Student: The target is a eukaryotic peptidylprolyl isomerase: MGVQREILRMGNGKDHPKPGDPVELNYTGYLYDESNPDHHKGKEFDSSKRQGPLKATIGTGDVIRGWDEGVPQMTLGEKAILTMSGDYAYGEKGFPGLIPPNASLVFEVELLKIRNQCI

The starting antibody Fv, with heavy (HC) and light (LC) chains, is: VH: EVQLVESGAEVKKPGSSVKVSCKASGDNFYRSAYSWVRQAPGQGLEWMGGIILPYDLLNYAQKFQGRVTITADESTSTAYMELSSLRSEDTAVYYCARKPLSLSRDALSYFSMDVWGQGTTVTVSS VL: QSALTQPASVSGSLGQSVTISCTGSSSNIGRYDGVSWYQQHPGKAPNLMIYDSTRQSGVSNRFSGSKSGNTASLTISGLQAEDEADYYCSSVTSDGIVVFGGGTKLTVL

Folding the sequences together gives this model.
Amino acid sequence: MGVQREILRMGNGKDHPKPGDPVELNYTGYLYDESNPDHHKGKEFDSSKRQGPLKATIGTGDVIRGWDEGVPQMTLGEKAILTMSGDYAYGEKGFPGLIPPNASLVFEVELLKIRNQCI
Amino acid sequence: EVQLVESGAEVKKPGSSVKVSCKASGDNFYRSAYSWVRQAPGQGLEWMGGIILPYDLLNYAQKFQGRVTITADESTSTAYMELSSLRSEDTAVYYCARKPLSLSRDALSYFSMDVWGQGTTVTVSS
Amino acid sequence: QSALTQPASVSGSLGQSVTISCTGSSSNIGRYDGVSWYQQHPGKAPNLMIYDSTRQSGVSNRFSGSKSGNTASLTISGLQAEDEADYYCSSVTSDGIVVFGGGTKLTVL
């Protein structure tokens, strides 16, 4: 399983985040729903809409593994679907009351900035 | 350097309601979890409920279901707990507590309470 | 009847070590890491000492936490007079409900 990426809108095709890079992202996170033909998007549980783009450091363990491994595959300006198995998300423990144990997740992610570089 | 300042002591009659406020200072009120914990005289800690604001995740202990309402007002950086249908057994110190949220993989950490208010004494007597 | 069971009291002499147990079930401590330990002095709010096995900022390395099966333990070595307090454990259930133990009064002899 792991993390799988599907490009919705191409980025610049050349600039990737490296481990330790600060990035800025828009995102929406969903529980995985096998029955939904729209990229298996289930119930939404989180998004950047309310508080604005997420600032994070990638590749350092500061975020879930599916992001640490999936976001470096993206290029600047790209919008993608990242689909990840539970062990790449919150694992066997889950997030009590929000995300079940071993739940797979789907994220729609837009890579806005790498270090000081943006589109 | 986060501080939680609760509203003042209250004396209430049975059957009434009390609403305790908890004003947070410091950064990012919104990306936090807030819990309410009470302690009756000579008794232990009793978790009443909590809210994890970014996720609108609101949970109440079963004992308080139907009597407790937890809310938050981001514009004033204030969390609230309202307990209705008060009885003498509700006489206690009511604490608010906060856990700032990180981007951590360890979501269980959000259910600890690292910053506490000073407590609000609520006395229910006729 | 607390969902987490602690001894009502423990005691130890200055400089000794004590261990406070916190026993739950497979639906809380047995399933999840992340047991928290709180210290409360009389008339004061509780203070988070340990999350899981991680000491909070400013907490002495004399305090340590561990877990085996359904039981978490708080060990305090080199007992000092100021360690005399009430100690509470807490855990979370699958529904996102926090539960506290009944509390343990530590007396330093």

Where does it sit?

Tutor: It covers target loop residues K93 to L98, R50, Q51 and G61 to I64, along with strand residues including Y27, D46 and L54. The HC makes most of the contacts. Numbering is sequential along each chain. All structures and binding changes here are computed predictions, not laboratory measurements.

Student: How does the candidate with HC L103→Y do?

Tutor: It ranks about level with the start, which remains the running best. In CDR-H3, leucine lies against target L54 and V63, while the bulkier tyrosine keeps only L54.

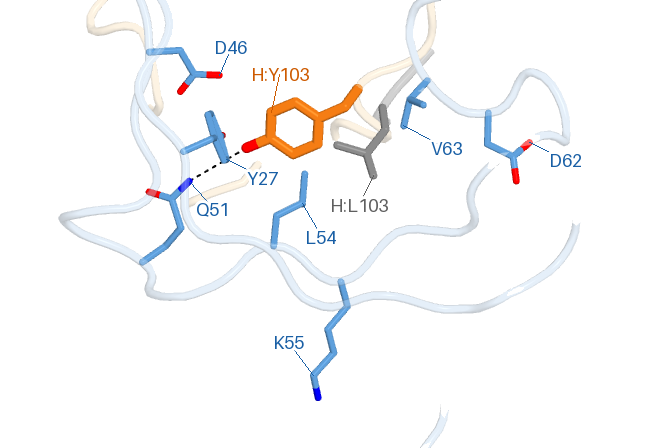
HC L103→Y near target Y27, L54 and V63, with the old side chain gray, the new one orange and target residues blue. Dashes in these pictures mark polar contacts in a single prediction; the description keeps to bonds found in a majority of the models.

Student: And LC D95→T?

Tutor: Predicted binding is essentially unchanged. This CDR-L3 aspartate grazes target G97, and threonine only brushes target P96 and G97.

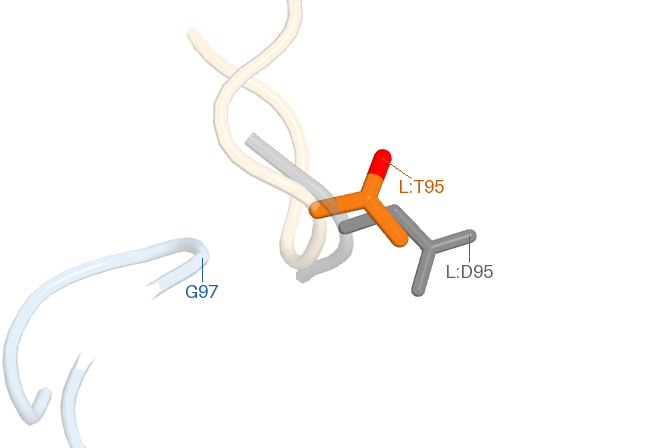
LC D95→T beside target G97.

Student: What about HC D56→G?

Tutor: The rank holds steady. Neither residue makes a lasting target contact from this CDR-H2 position, so the side chain seems dispensable.

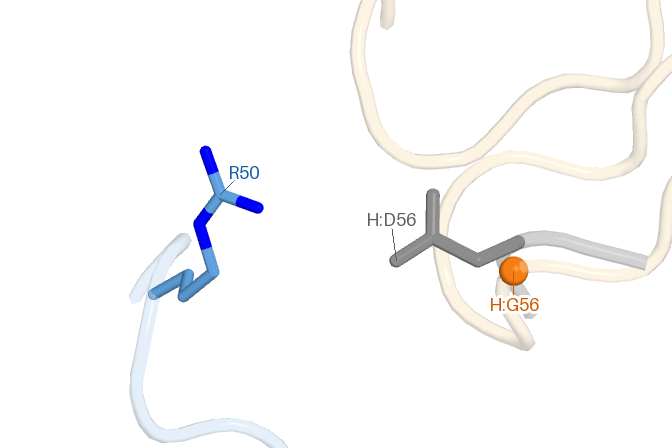
HC D56→G near target R50.

Student: What does HC A107→G do?

Tutor: The candidate is about as likely to bind, by the model. Alanine in CDR-H3 rests against target Y90 and F95, which glycine only skims. HC R105 gains contact with target R65, perhaps compensating.

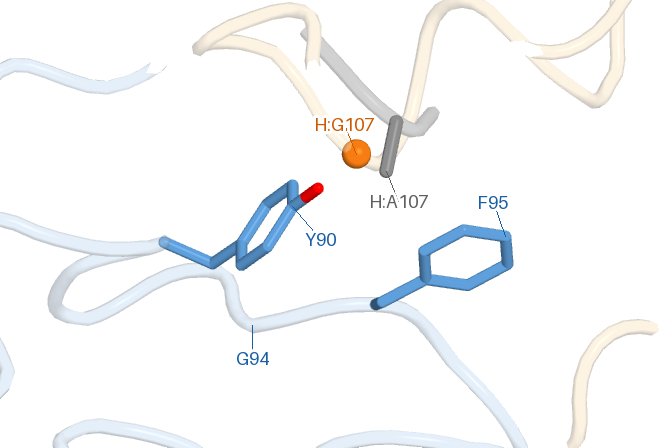
HC A107→G with target Y90, G94 and F95.

Student: And HC A107→E?

Tutor: That mutation is predicted to weaken binding. Glutamate keeps alanine's contacts and adds target G94, while HC D56 gains a salt bridge to target R50. Since glycine is tolerated, the likely cost is putting a larger, charged group against aromatic rings.

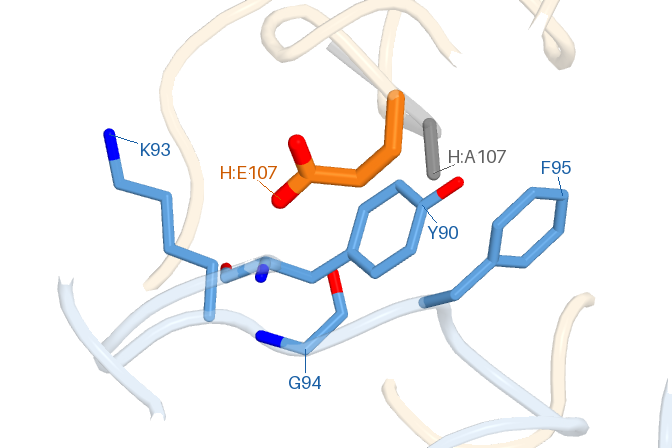
HC A107→E with target Y90, K93, G94 and F95.

Student: How about LC Y32→R?

Tutor: It ranks higher and becomes the running best. The CDR-L1 tyrosine leans on target P96, whereas arginine has no persistent target contact, so the contacts don't explain the gain.

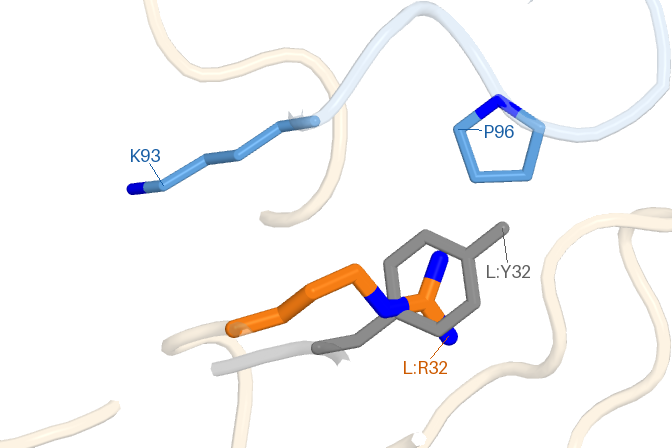
LC Y32→R near target K93 and P96.

Student: On that background, what does HC Y110→A do?

Tutor: It is predicted to strengthen binding and is carried forward too. Alanine in CDR-H3 still touches target F95, as tyrosine does, and HC R31 gains a salt bridge to target D46. Removing bulk may let the loops settle more snugly.

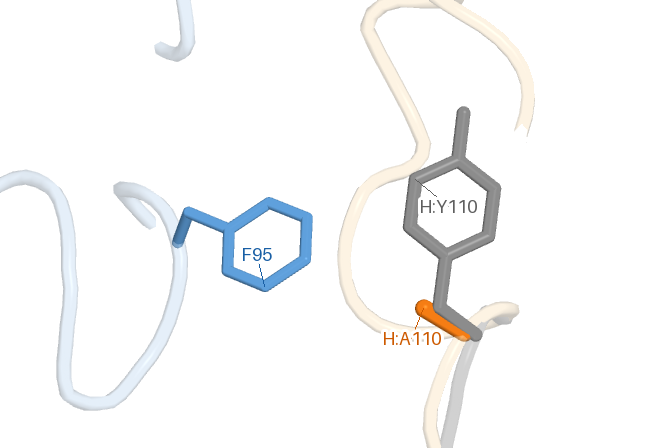
HC Y110→A beside target F95.

Student: What happens with HC Y30→E?

Tutor: It ranks far lower. The CDR-H1 tyrosine lies along target R50 and Q51. Glutamate keeps Q51, adding a backbone hydrogen bond, but loses R50 despite their opposite charges. New contacts from HC R31 and HC L53 apparently cannot replace a ring against that arginine.

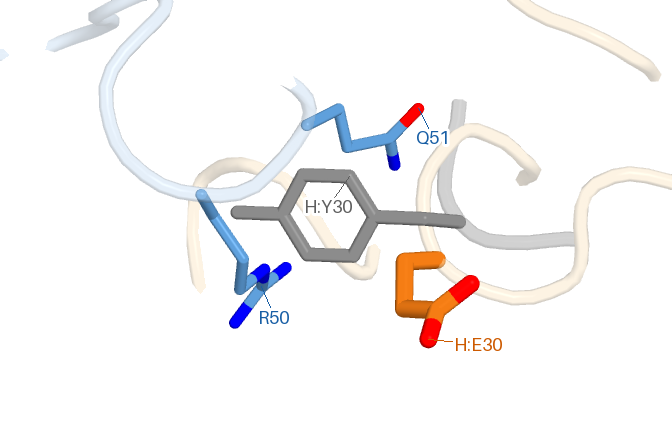
HC Y30→E with target R50 and Q51.

Student: And HC F111→W?

Tutor: This is predicted to destabilize the complex. Phenylalanine in CDR-H3 nestles against target F95 and P96, while tryptophan holds neither. HC L103, HC L108 and LC V92 also lose contacts, suggesting that the larger ring doesn't fit.

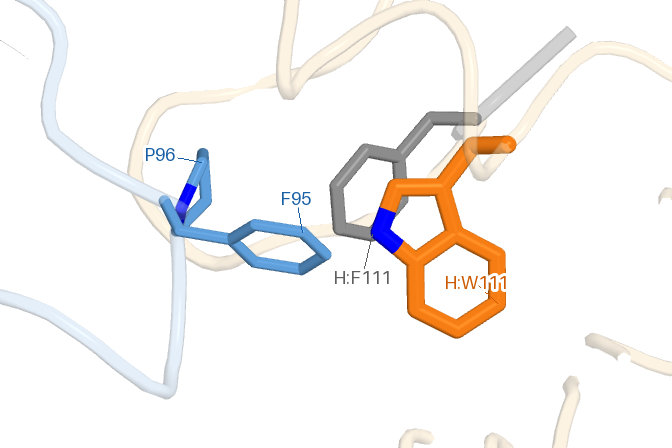
HC F111→W with target F95 and P96.

Student: What about HC A110→I?

Tutor: By the model, that candidate is much less likely to bind. Both residues touch target F95, so contacts alone give no reason. With alanine outranking both tyrosine and isoleucine, space here is probably tight.

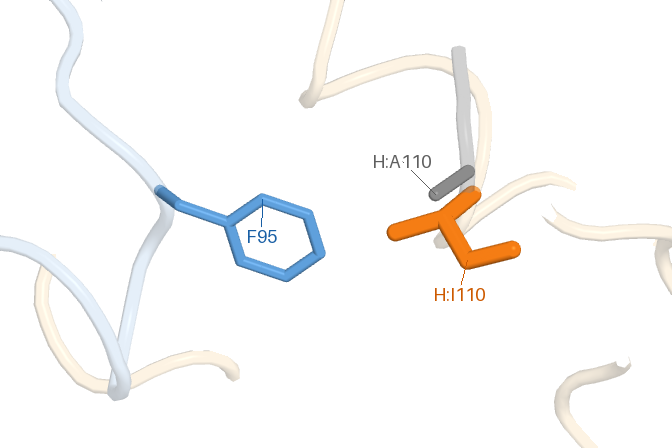
HC A110→I beside target F95.

Student: How does HC L103→Y fare on the current running best?

Tutor: Here it is predicted to stabilize the complex, and it joins the running best. Leucine contacts target L54 and W67. Tyrosine contacts target Y27, L54 and V63, hydrogen-bonds to Y27, and retains the backbone hydrogen bond with target I64. HC R31 also gains contact with target Q51.

A ring tipped with a hydroxyl suits a hydrophobic patch with a polar partner in reach. The same mutation is neutral in the starting design, so the intervening mutations may position the loop to reach that partner.

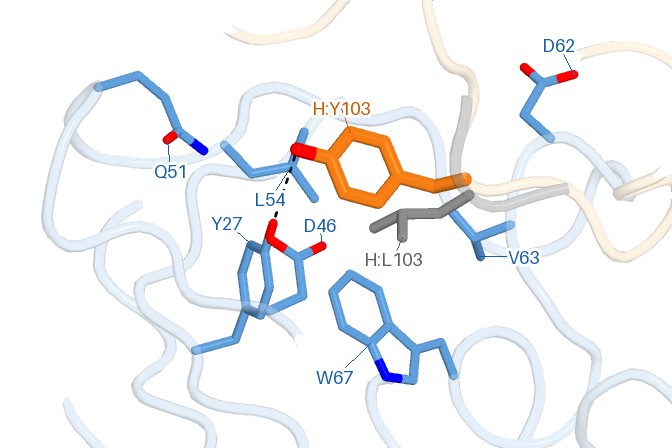
HC L103→Y among target Y27, L54, V63 and W67.

Student: What does HC P54→L do?

Tutor: It is predicted to weaken binding greatly. Proline only grazes target F45 and D46, and leucine only D46, while HC N28 gains a hydrogen bond to target Q51. Those changes hardly explain the drop; proline may instead maintain the shape of CDR-H2.

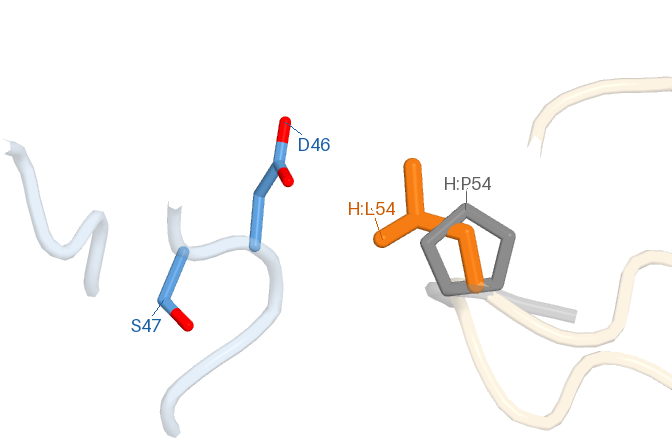
HC P54→L near target D46 and S47.

Student: And HC Y30→F?

Tutor: It ranks about the same, so tyrosine stays. Phenylalanine keeps the contact with target R50 and adds Q51, and HC D56 forms a salt bridge to target R50. Set beside the glutamate result, this suggests that the ring matters more than the hydroxyl.

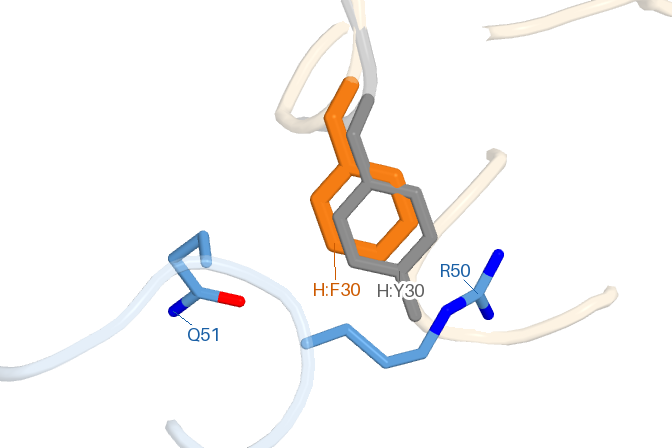
HC Y30→F with target R50 and Q51.

Student: How about LC D95→L?

Tutor: Predicted binding hardly moves, and aspartate stays. Both residues just skim target P96 and G97. As with threonine, this peripheral position seems indifferent to the change in chemistry.

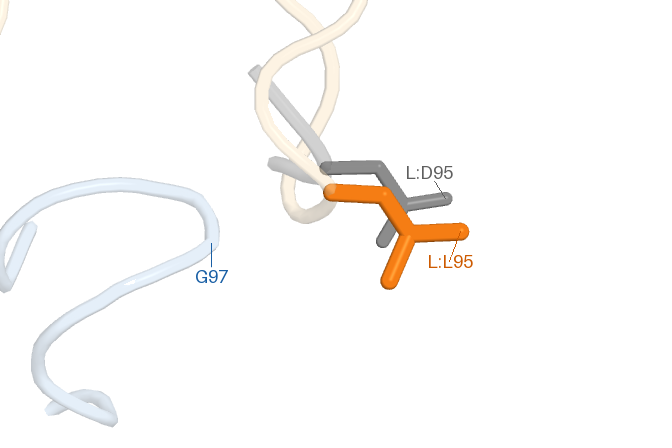
LC D95→L beside target G97.

Student: And next door, LC G96→N?

Tutor: That ranks far lower. Glycine brushes target P96 and G97, whereas asparagine presses against P96 and hydrogen-bonds to its backbone. Elsewhere, HC Y30 and HC Y103 gain contacts, but HC R31 leaves target Q51, and the hydrogen bonds from HC Y103 to target Y27 and from HC S104 to target D62 disappear. The added side chain may shift the whole antibody.

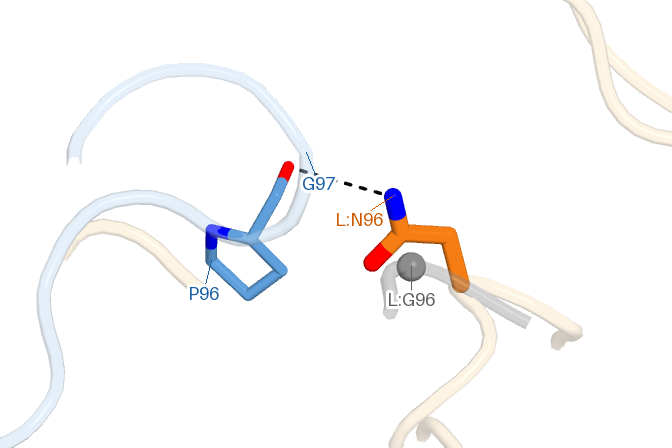
LC G96→N with target P96 and G97.

Student: What happens with HC R31→M?

Tutor: The model makes binding much less likely. Arginine in CDR-H1 forms a salt bridge with target D46 and lies against Q51. Uncharged methionine keeps neither, and the backbone bond between HC S104 and target D62 goes too. Losing the salt bridge is a plausible cause.

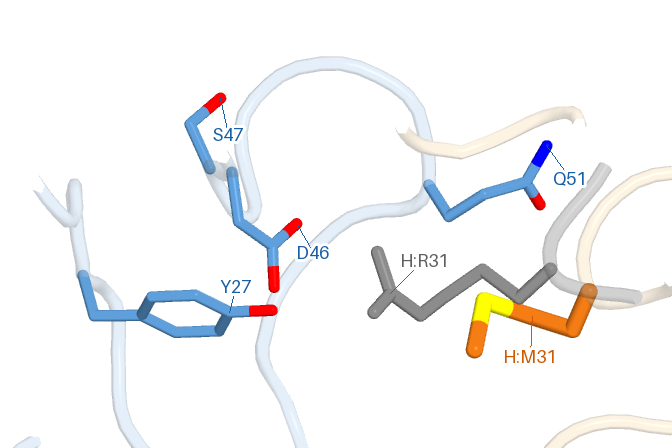
HC R31→M near target Y27, D46 and Q51.

Student: And HC R31→K?

Tutor: It is also predicted to destabilize the complex severely. Lysine keeps target Q51 but misses the salt bridge to D46. HC R105 gains contacts, yet HC Y103 and HC S104 lose backbone bonds, and HC A110 leaves target F95. Positive charge alone seems insufficient; arginine's reach and flat guanidinium group probably matter.

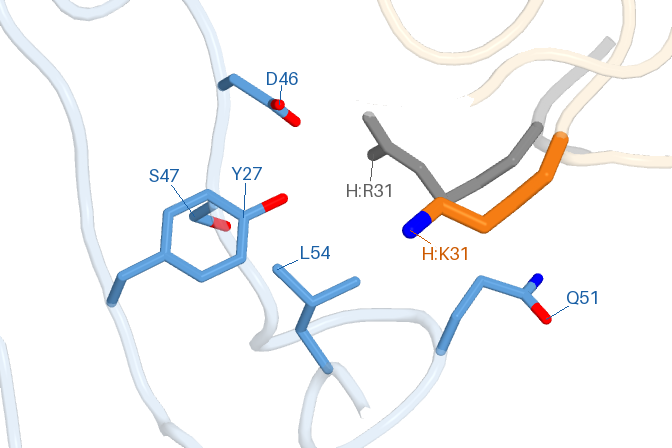
HC R31→K near target D46, Q51 and L54.

Student: Which candidate is best overall?

Tutor: The one combining LC Y32→R, HC Y110→A and HC L103→Y. It ranks far higher than the start, and its interface is predicted with confidence: VH: EVQLVESGAEVKKPGSSVKVSCKASGDNFYRSAYSWVRQAPGQGLEWMGGIILPYDLLNYAQKFQGRVTITADESTSTAYMELSSLRSEDTAVYYCARKPLSYSRDALSAFSMDVWGQGTTVTVSS VL: QSALTQPASVSGSLGQSVTISCTGSSSNIGRRDGVSWYQQHPGKAPNLMIYDSTRQSGVSNRFSGSKSGNTASLTISGLQAEDEADYYCSSVTSDGIVVFGGGTKLTVL

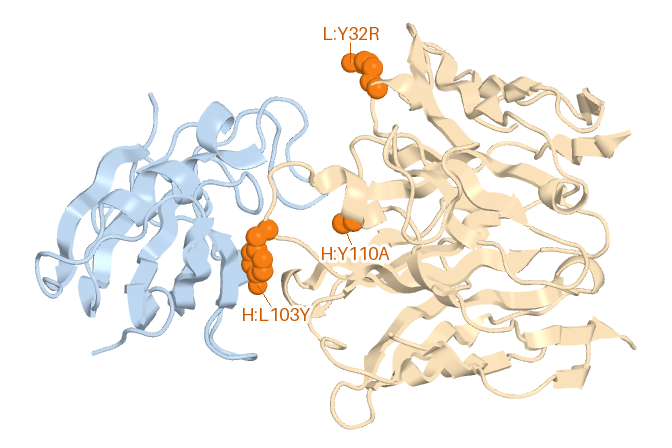
The final complex, with the target pale blue, the binder pale orange and the side chains that differ from the start as orange spheres.

Student: So what does this target want from a binder?

Tutor: The predictions favor hydrophobic cover for target F95 to L98, supplied by HC I52, HC Y55, HC L57, HC L108 and HC F111. They also favor arginine at HC 31 to pair with target D46, an aromatic ring at HC 30 against target R50, and tyrosine at HC 103 to reach target Y27, given the other retained mutations. In the model, HC E74 pairs with target R50, and the CDR-H3 backbone bonds to target D62 and I64. Arginine is preferred to tyrosine at LC 32, for reasons the contacts leave open.

Small residues rank best at HC 107, HC 110 and LC 96, while HC 56 and LC 95 tolerate the mutations tried. The predictions argue against enlarging HC F111, exchanging HC P54 for leucine, or treating lysine as a stand-in for HC R31.